Q: An arginine stands at the rim of a leucine-rich patch on this target, an NAD(P)-binding domain-containing protein.

The target sequence is: MNFNEKRIIITGAAGFIGSNLTDALLEKGAEVIGVDNLFNGRLDNLEIALKNKKFEFHKGDIRDLNFLLDMFKDIDIVYHQAAFTSVPQSVKMPENCNDVNVNGVLNVLNAARRANVDKVIFASSSGYLHLSLHNSR

The starting minibinder is: DIAEEILNKAIEAYDKTGDQEIAYQVNLDTFTAHLVEAFEKLENTTDEEEIAKLEKSIKSIVKAMKKALKLLKKYIKEKEAQQ

Co-folded model of the target and the binder:
């Protein structure tokens, strides 16, 4: 997949996996917008990315559909990592993490569909799940 | 039964590894796969009756996941109390 000149959102961008993905996509010439509620994520993980003019970071809650709709304007690809990066904390604060994980996946899918995002990618233990969307919707 | 599938895969992962984080990850992955499949179907149809059916299916998948999560937490709590 050619990432050059793509506009990409990464939810969970301040997590371990999300931050490494952010750095890799920026190196490939993408514009990257990182979204994280900083529950688990750390801005230290984005130290290099924050120095890159093609990177923006927004603190936000993916349970807020209106926030996602605003963020997803003119976005080509969404990588949903927040659910993956939130799982370790579900052991300590399961109610909050479950709400983010379940409603987050649903909100990301709904927002991406409404905002005509081209593709949503989910990391899973068996690989990536891909959803291709229609731009004319 | 989607709730049983989501729950049982997560329980199997917990029984195999003893790791709650892996169990919750599998639980979420199984849910996400079902939800993505439903959204794929939604993108590939223009029939209004099928769209309504798919939207109901999505709500049902979300409900199944919430049920599976409650049961998974109970299962893990009980297993760790036996240690």
């Amino acid at each position: 997949m050619n990432f050059n000149e793509k506009r990409i959102i990464i939810t969970g961008a301040a997590g371990f996996i999300g931050s490494n993905l952010t750095d890799a996509l920026l190196e490939k010439g993408a514009e990257v917008i990182g979204v994280d509620n900083l529950f688990n994520g750390r801005l230290d993980n984005l130290e290099i990315a924050l120095k890159n003019k093609k990177f923006e970071f927004h603190k936000g809650d993916i349970r807020d559909l209106n926030f996602l709709l605003d963020m997803f304007k003119d976005i080509d690809i969404v990588y949903h990592q927040a659910a993956f990066t939130s799982v370790p904390q579900s052991v300590k604060m399961p109610e909050n993490c479950n709400d983010v994980n379940v409603n987050g996946v649903l909100n990301v899918l709904n927002a991406a569909r409404r905002a005509n995002v081209d593709k949503v990618i989910f990391a899973s233990s068996s690989g990536y799940l891909h959803l291709s969307l229609h731009n004319s919707r | 039964d989607i709730a049983e599938e989501i729950l049982n895969k997560a329980i199997e992962a917990y029984d195999k590894t003893g790791d709650q984080e892996i169990a919750y990850q599998v639980n979420l992955d199984t849910f996400t796969a079902h939800l993505v499949e439903a959204f794929e179907k939604l993108e590939n149809t223009t029939d209004e009756e099928e769209i309504a059916k798919l939207e109901k299916s999505i709500k049902s998948i979300v409900k199944a996941m919430k049920k599976a999560l409650k049961l998974l937490k109970k299962y893990i709590k009980e297993k760790e109390a036996q240690q």

How do they meet?

A: That arginine is target Arg113. The binder's second helix, home to the mutations from position 21 to 44, lies across the patch, and its third helix, home to those from 58 to 73, supports it. Structures and outcomes here all come from computational prediction, with nothing measured.

Q: Is it correct that E43D/L69F outperforms the starting design?

A: Binder Glu43 salt-bridges target Arg113 and contacts Leu133 and the His134 backbone, while binder Leu69 touches target Asn98. Yes, this candidate is predicted to do better and becomes the running best. Asp43 loses only the salt bridge, and Phe69 still meets Asn98. The bridge seems dispensable, but these contacts don't explain the gain.

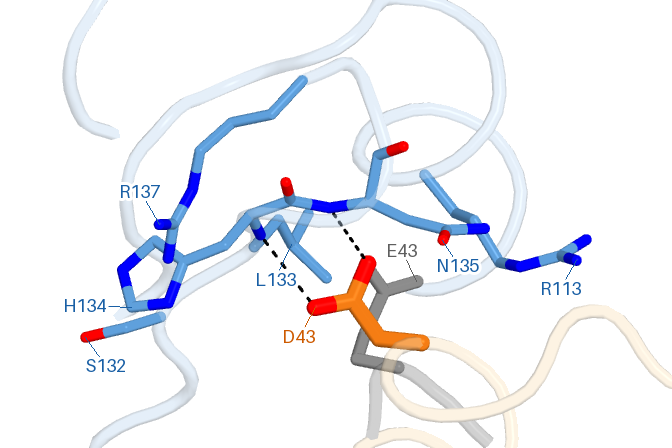
E43D near target Arg113, Leu133 and His134, with the old side chain gray, the new orange and the target blue. Only one of the repeated predictions is pictured each time, with dashes for its possible hydrogen bonds; only those that persist from model to model count as bonds in the text.

Q: Is V26A/V36I a good or bad idea for binding?

A: Val26 grazes target Ser125, and Val36 rests on target Phe122. A good idea: predicted affinity rises, and both mutations carry forward. Ala26 makes no lasting contact, while Ile36 reaches target Phe122, Leu129 and Leu131, probably filling this hydrophobic strand surface better.

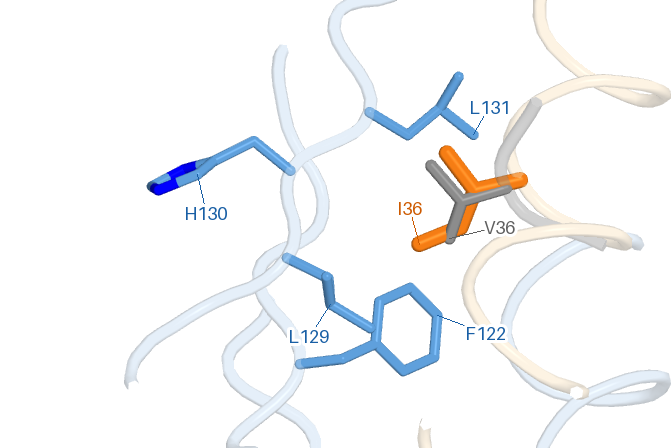
V36I beside target Phe122, Leu129 and Leu131.

Q: Does D43A/K73E leave binding intact?

A: Asp43 hydrogen-bonds to target His134; Lys73 touches target Pro94 and salt-bridges Glu95. No, modelled binding suffers badly and the pose changes. Ala43 meets target Leu131, and Glu73 has no steady partner. Lost hydrogen bonds and repulsion from Glu95 may both contribute.

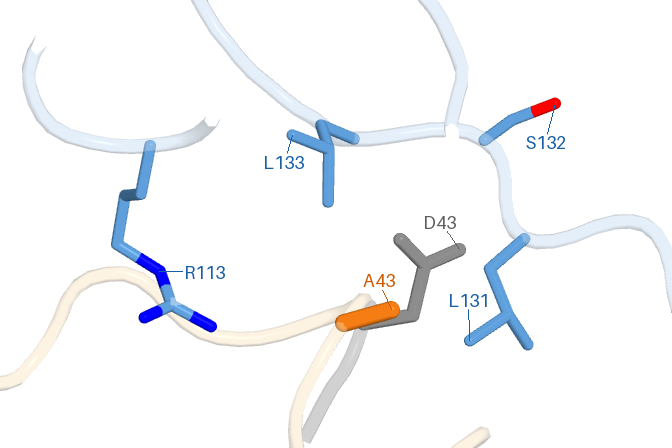
D43A near target Leu131 and Leu133, with the old binder laid onto the new pose.

Q: How does D43F/M65Y bind compared with the running best?

A: Asp43 holds the target's Leu133 and His134 loop, and Met65 lies against target Val102. Predicted binding is far weaker. No reliable pose emerges, so crowding by the new rings is only a guess.

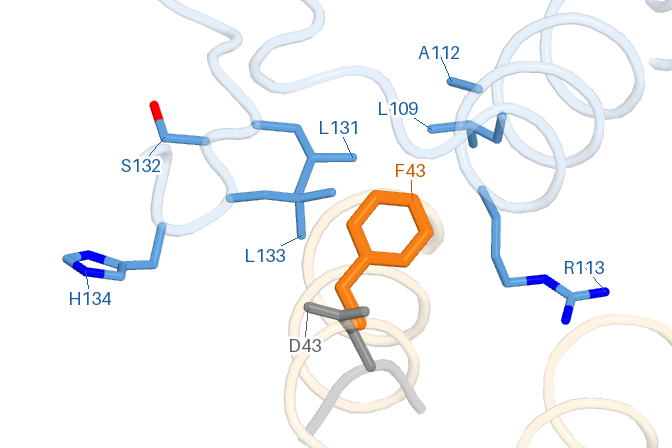
D43F near target Arg113, Leu133 and His134.

Q: Is it correct that I36S/N44H beats the running best?

A: Ile36 covers target Phe122, Leu129 and Leu131, and Asn44 hydrogen-bonds to target His134. No, it is predicted to underperform. Ser36 keeps only Leu131, His44 merely brushes the target, and binder Thr32 loses target Leu129. Small, polar serine probably covers this greasy surface poorly.

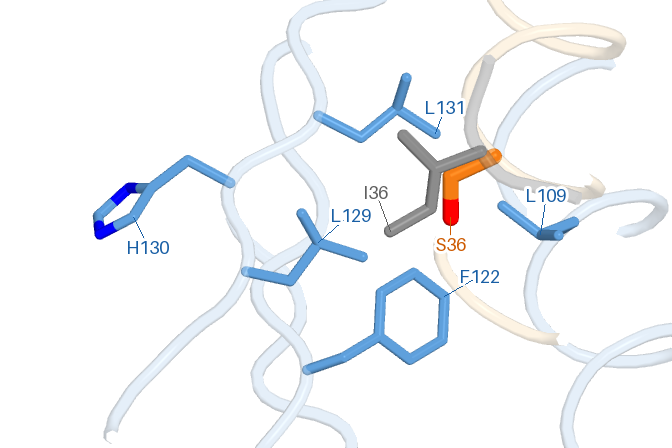
I36S beside target Phe122, Leu129 and Leu131.

Q: Q25N/D43R: good idea or bad?

A: Gln25 hydrogen-bonds to target Thr85, and Asp43 to target His134. Neither, really: computed binding holds steady, and the running best stays. Asn25 makes only glancing contact, while Arg43 keeps target Leu133 and bonds to the Ser132 backbone. Position 43 apparently needs no negative charge.

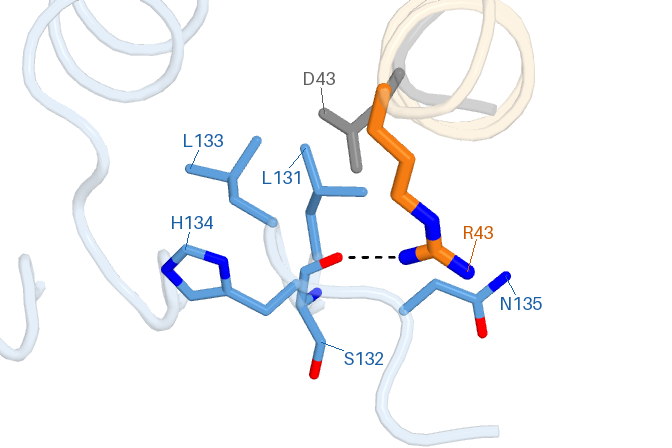
D43R near target Ser132, Leu133 and His134.

Q: Does L28H/L35V preserve binding?

A: Leu28 meets target Asn101, and Leu35 meets target Leu106 and Leu109. Yes, predicted binding is essentially untouched, though neither mutation is kept. His28 adds target Ala83 and Thr85, while the shorter Val35 hardly reaches the leucines. Gains and losses may cancel.

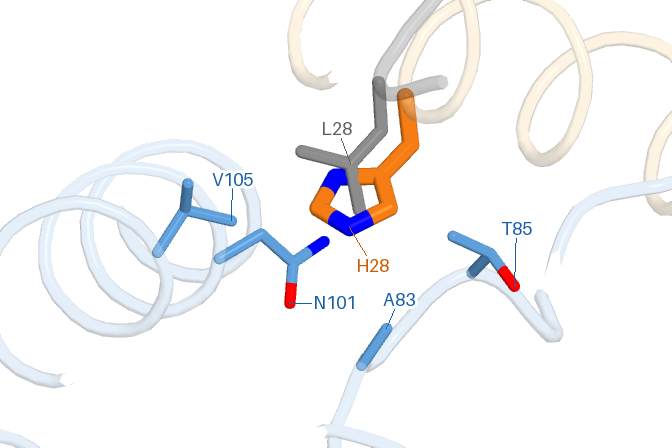
L28H beside target Ala83, Thr85 and Asn101.

Q: Describe how L28R/K66Y compares with the running best.

A: Leu28 sits against target Asn101, and Lys66 skims target Asp99. The candidate is expected to bind far more weakly. It has no dependable pose, so contacts offer no explanation, although burying arginine's charge could be costly.

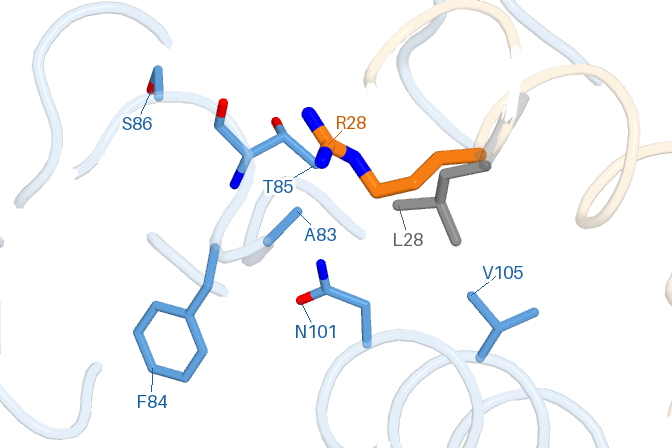
L28R near target Thr85 and Asn101, with the variant laid onto the earlier design's pose.

Q: Is it correct that F31D/D43E outperforms the running best?

A: Phe31 leans on target Val102, and Asp43 on the target's His134 loop. No, it falls far behind in the predictions, with no trustworthy pose. Glu43 is accommodated in the starting design, so the likelier culprit is Asp31, a charge facing hydrophobic surface.

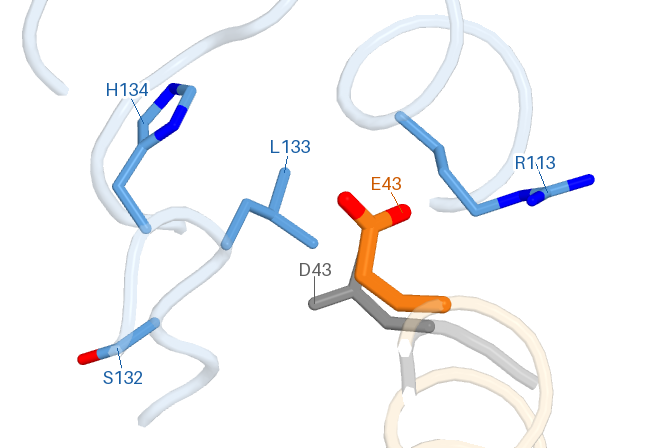
D43E near target Arg113, Leu133 and His134.

Q: Is L28V/D29N a good or bad move?

A: Leu28 touches target Asn101; Asp29 touches target Ser124 and hydrogen-bonds to Ser125's side chain and backbone. A bad one: predicted binding drops sharply. Val28 shifts to target Phe84, and Asn29 keeps Ser124 but loses the bonds. That serine loop may need a carboxylate, though valine could share the blame.

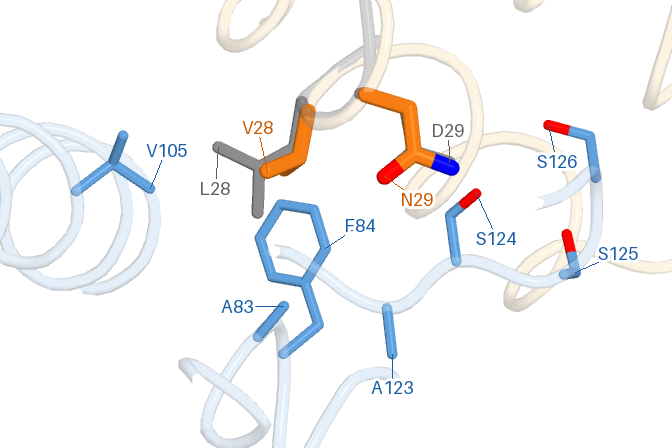
D29N and L28V near target Phe84, Ser124 and Ser125.

Q: Does E21K/L28V leave binding intact?

A: Glu21 lies against target Thr85 and Ser86, and Leu28 against target Asn101. No, it impairs modelled binding. Lys21 moves to target Val87 and Val91, while Val28 retains Asn101. Both Val28 candidates lose ground, perhaps because valine suits helices poorly, but neither isolates it.

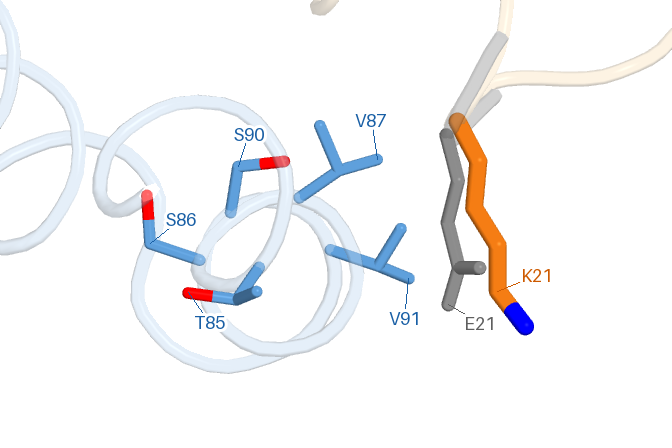
E21K near target Ser86, Val87 and Val91.

Q: How does A33V/I58L compare with the running best?

A: Ala33 touches target Leu129, and Ile58 grazes target Leu106. It is predicted to bind much more weakly. Val33 still meets Leu129, and Leu58 has no stable contact. These small differences don't explain so large a loss.

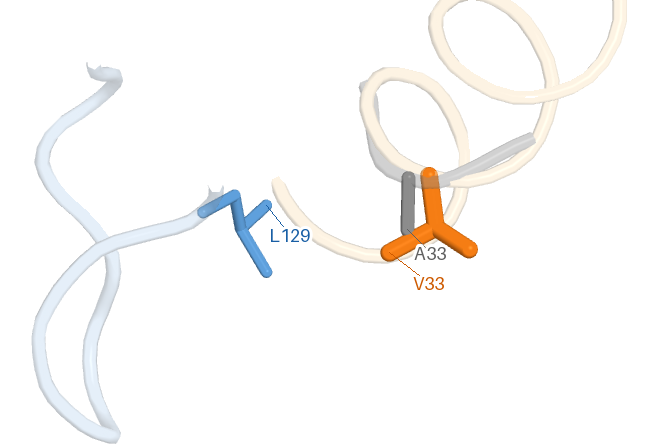
A33V beside target Leu129.

Q: Is it correct that I36V/F69L does better than the running best?

A: Ile36 spans target Phe122, Leu129 and Leu131, and Phe69 now covers target Pro94, Glu95 and Asn98. No, restoring these starting residues lowers computed binding. Val36 loses Leu129 and Leu69 keeps only Asn98, suggesting that the larger side chains supply useful coverage.

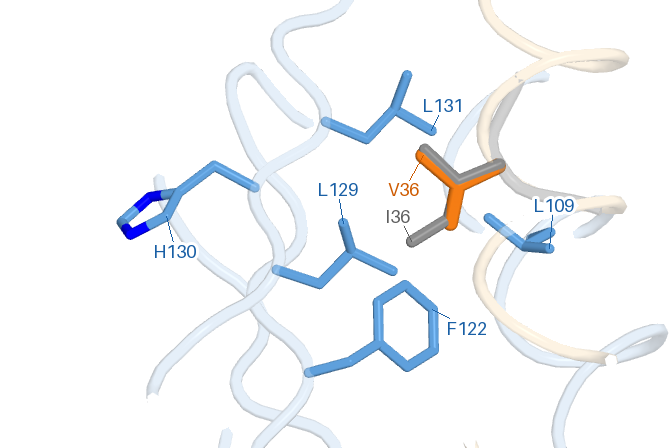
I36V beside target Phe122, Leu129 and Leu131.

Q: E21Q/M65N: good idea or bad?

A: Glu21 contacts target Thr85 and Ser86, and Met65 contacts target Val102. Good: predicted affinity rises, making this the running best. Gln21 hydrogen-bonds to target Ser90 and the Val87 backbone, and touches Ser86 and Val91. Binder Tyr24 also gains Ser90. Asn65 scarcely reaches the target, so the new bonds are a plausible cause, though the mutations aren't separated.

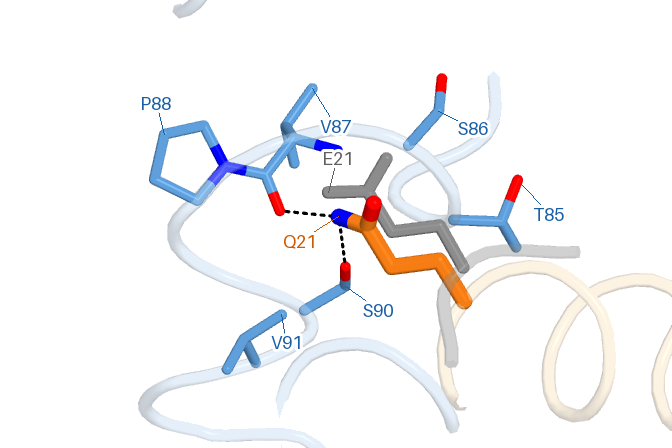
E21Q near target Ser86, Val87, Ser90 and Val91.

Q: Does I36K/F69Y preserve binding?

A: Ile36 covers target Phe122 and Leu129 through Leu131, and Phe69 covers target Pro94, Glu95 and Asn98. No, modelled binding is severely impaired. Lys36 loses Phe122 and Leu129, Tyr69 bonds to the Pro94 backbone but loses Glu95, and binder Gln21 loses target Ser90. A charge on the hydrophobic strands is probably part of the cost.

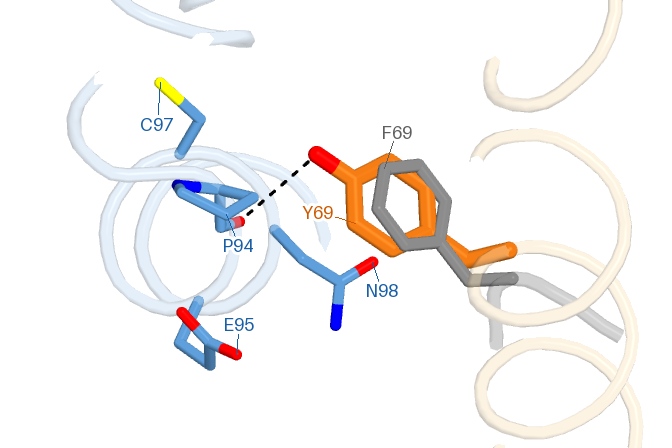
F69Y beside target Pro94, Glu95 and Asn98.

Q: Describe how Y24F/E40D binds relative to the running best.

A: Tyr24 rests on target Ser90 and Pro94, and Glu40 on target Leu131. It is expected to bind more weakly. Asp40 keeps Leu131, but Phe24 loses Ser90, and binder Gln21 and Gln25 lose their bonds to target Val87 and Thr85. The tyrosine hydroxyl may help organize this polar corner.

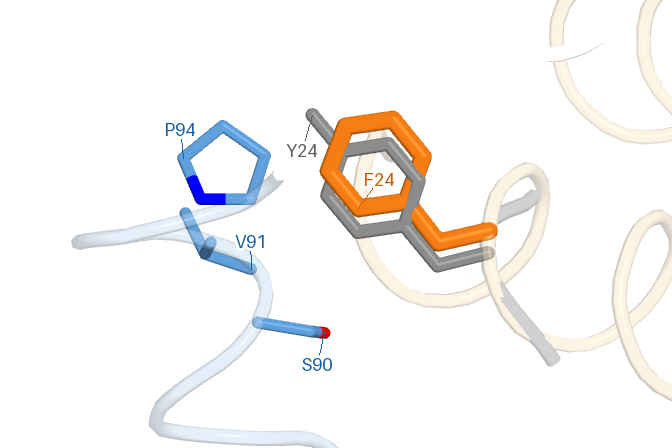
Y24F near target Ser90, Val91 and Pro94.

Q: Is it correct that F39D/N65Q outperforms the running best?

A: Phe39 presses against target Leu109, Asn110 and Arg113, while Asn65 brushes target Asn98 and Val102. No, it is predicted to do far worse. Asp39 salt-bridges Arg113 and Gln65 bonds to Asn98, but position 39 loses Leu109 and Asn110, and binder Asp43 loses the target His134 backbone. The new polar contacts apparently cannot replace hydrophobic packing.

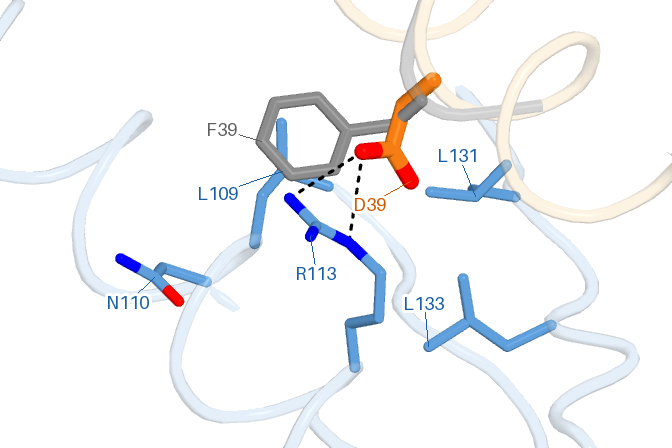
F39D beside target Leu109, Arg113 and Leu131.

Q: Is F31V/F39M a good or bad idea?

A: Phe31 covers target Val102 and Val105, and Phe39 covers target Leu109, Asn110 and Arg113. Neither: predicted binding holds steady, and the running best stays. Val31 only grazes Val102, while Met39 meets target Leu109, Arg113 and Leu131. Hydrophobic character seems to matter more here than aromatic rings.

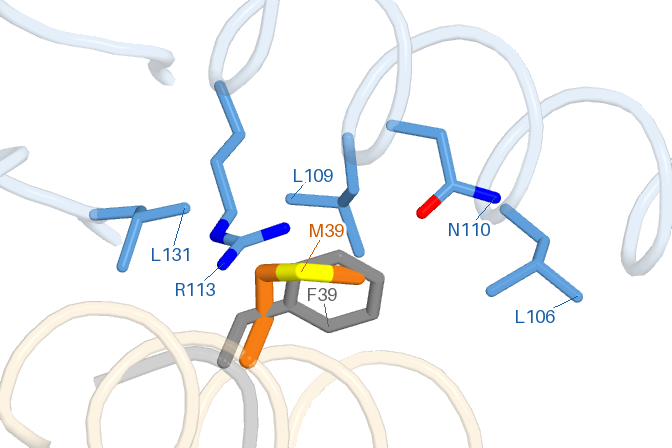
F39M beside target Leu109, Arg113 and Leu131.

Q: Which design is best overall?

A: The one carrying E21Q/V26A/V36I/E43D/M65N/L69F. It is predicted to bind far better than the start, with a confidently modelled interface.

Its sequence is: DIAEEILNKAIEAYDKTGDQQIAYQANLDTFTAHLIEAFEKLDNTTDEEEIAKLEKSIKSIVKANKKAFKLLKKYIKEKEAQQ

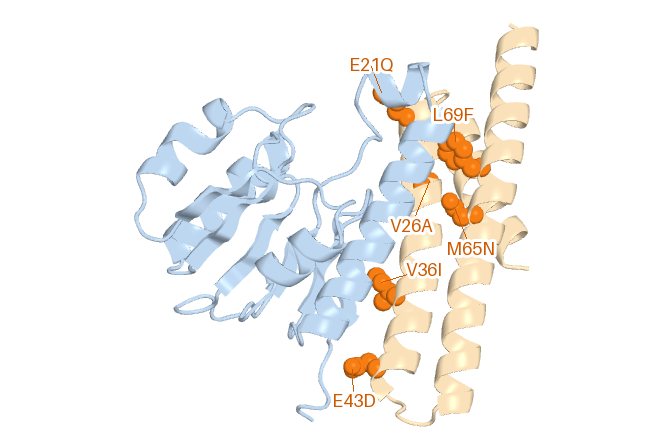
The final complex, with the target pale blue, the binder pale orange and side chains that differ from the start as orange spheres.

Q: What does this target want from a binder?

A: The predictions favor a hydrophobic middle on the binder's second helix: isoleucine at 36 against target Phe122, Leu129 and Leu131, and nonpolar residues at 31 and 39 along the target helix from Val102 to Arg113.

Around it they favor polar partners: binder Gln21 and Tyr24 near target Ser90, binder Asp29 at target Ser125, and a hydrogen-bonding residue at 43, aspartate or arginine, for the loop around target Leu133. On the third helix, Phe69 and Lys73 suit target Pro94 and Glu95.

They disfavor charges at binder positions 31, 36 and 39, a smaller residue at 36, valine or arginine at 28, and an acid at 73. Because the mutations come in pairs, each preference remains an inference.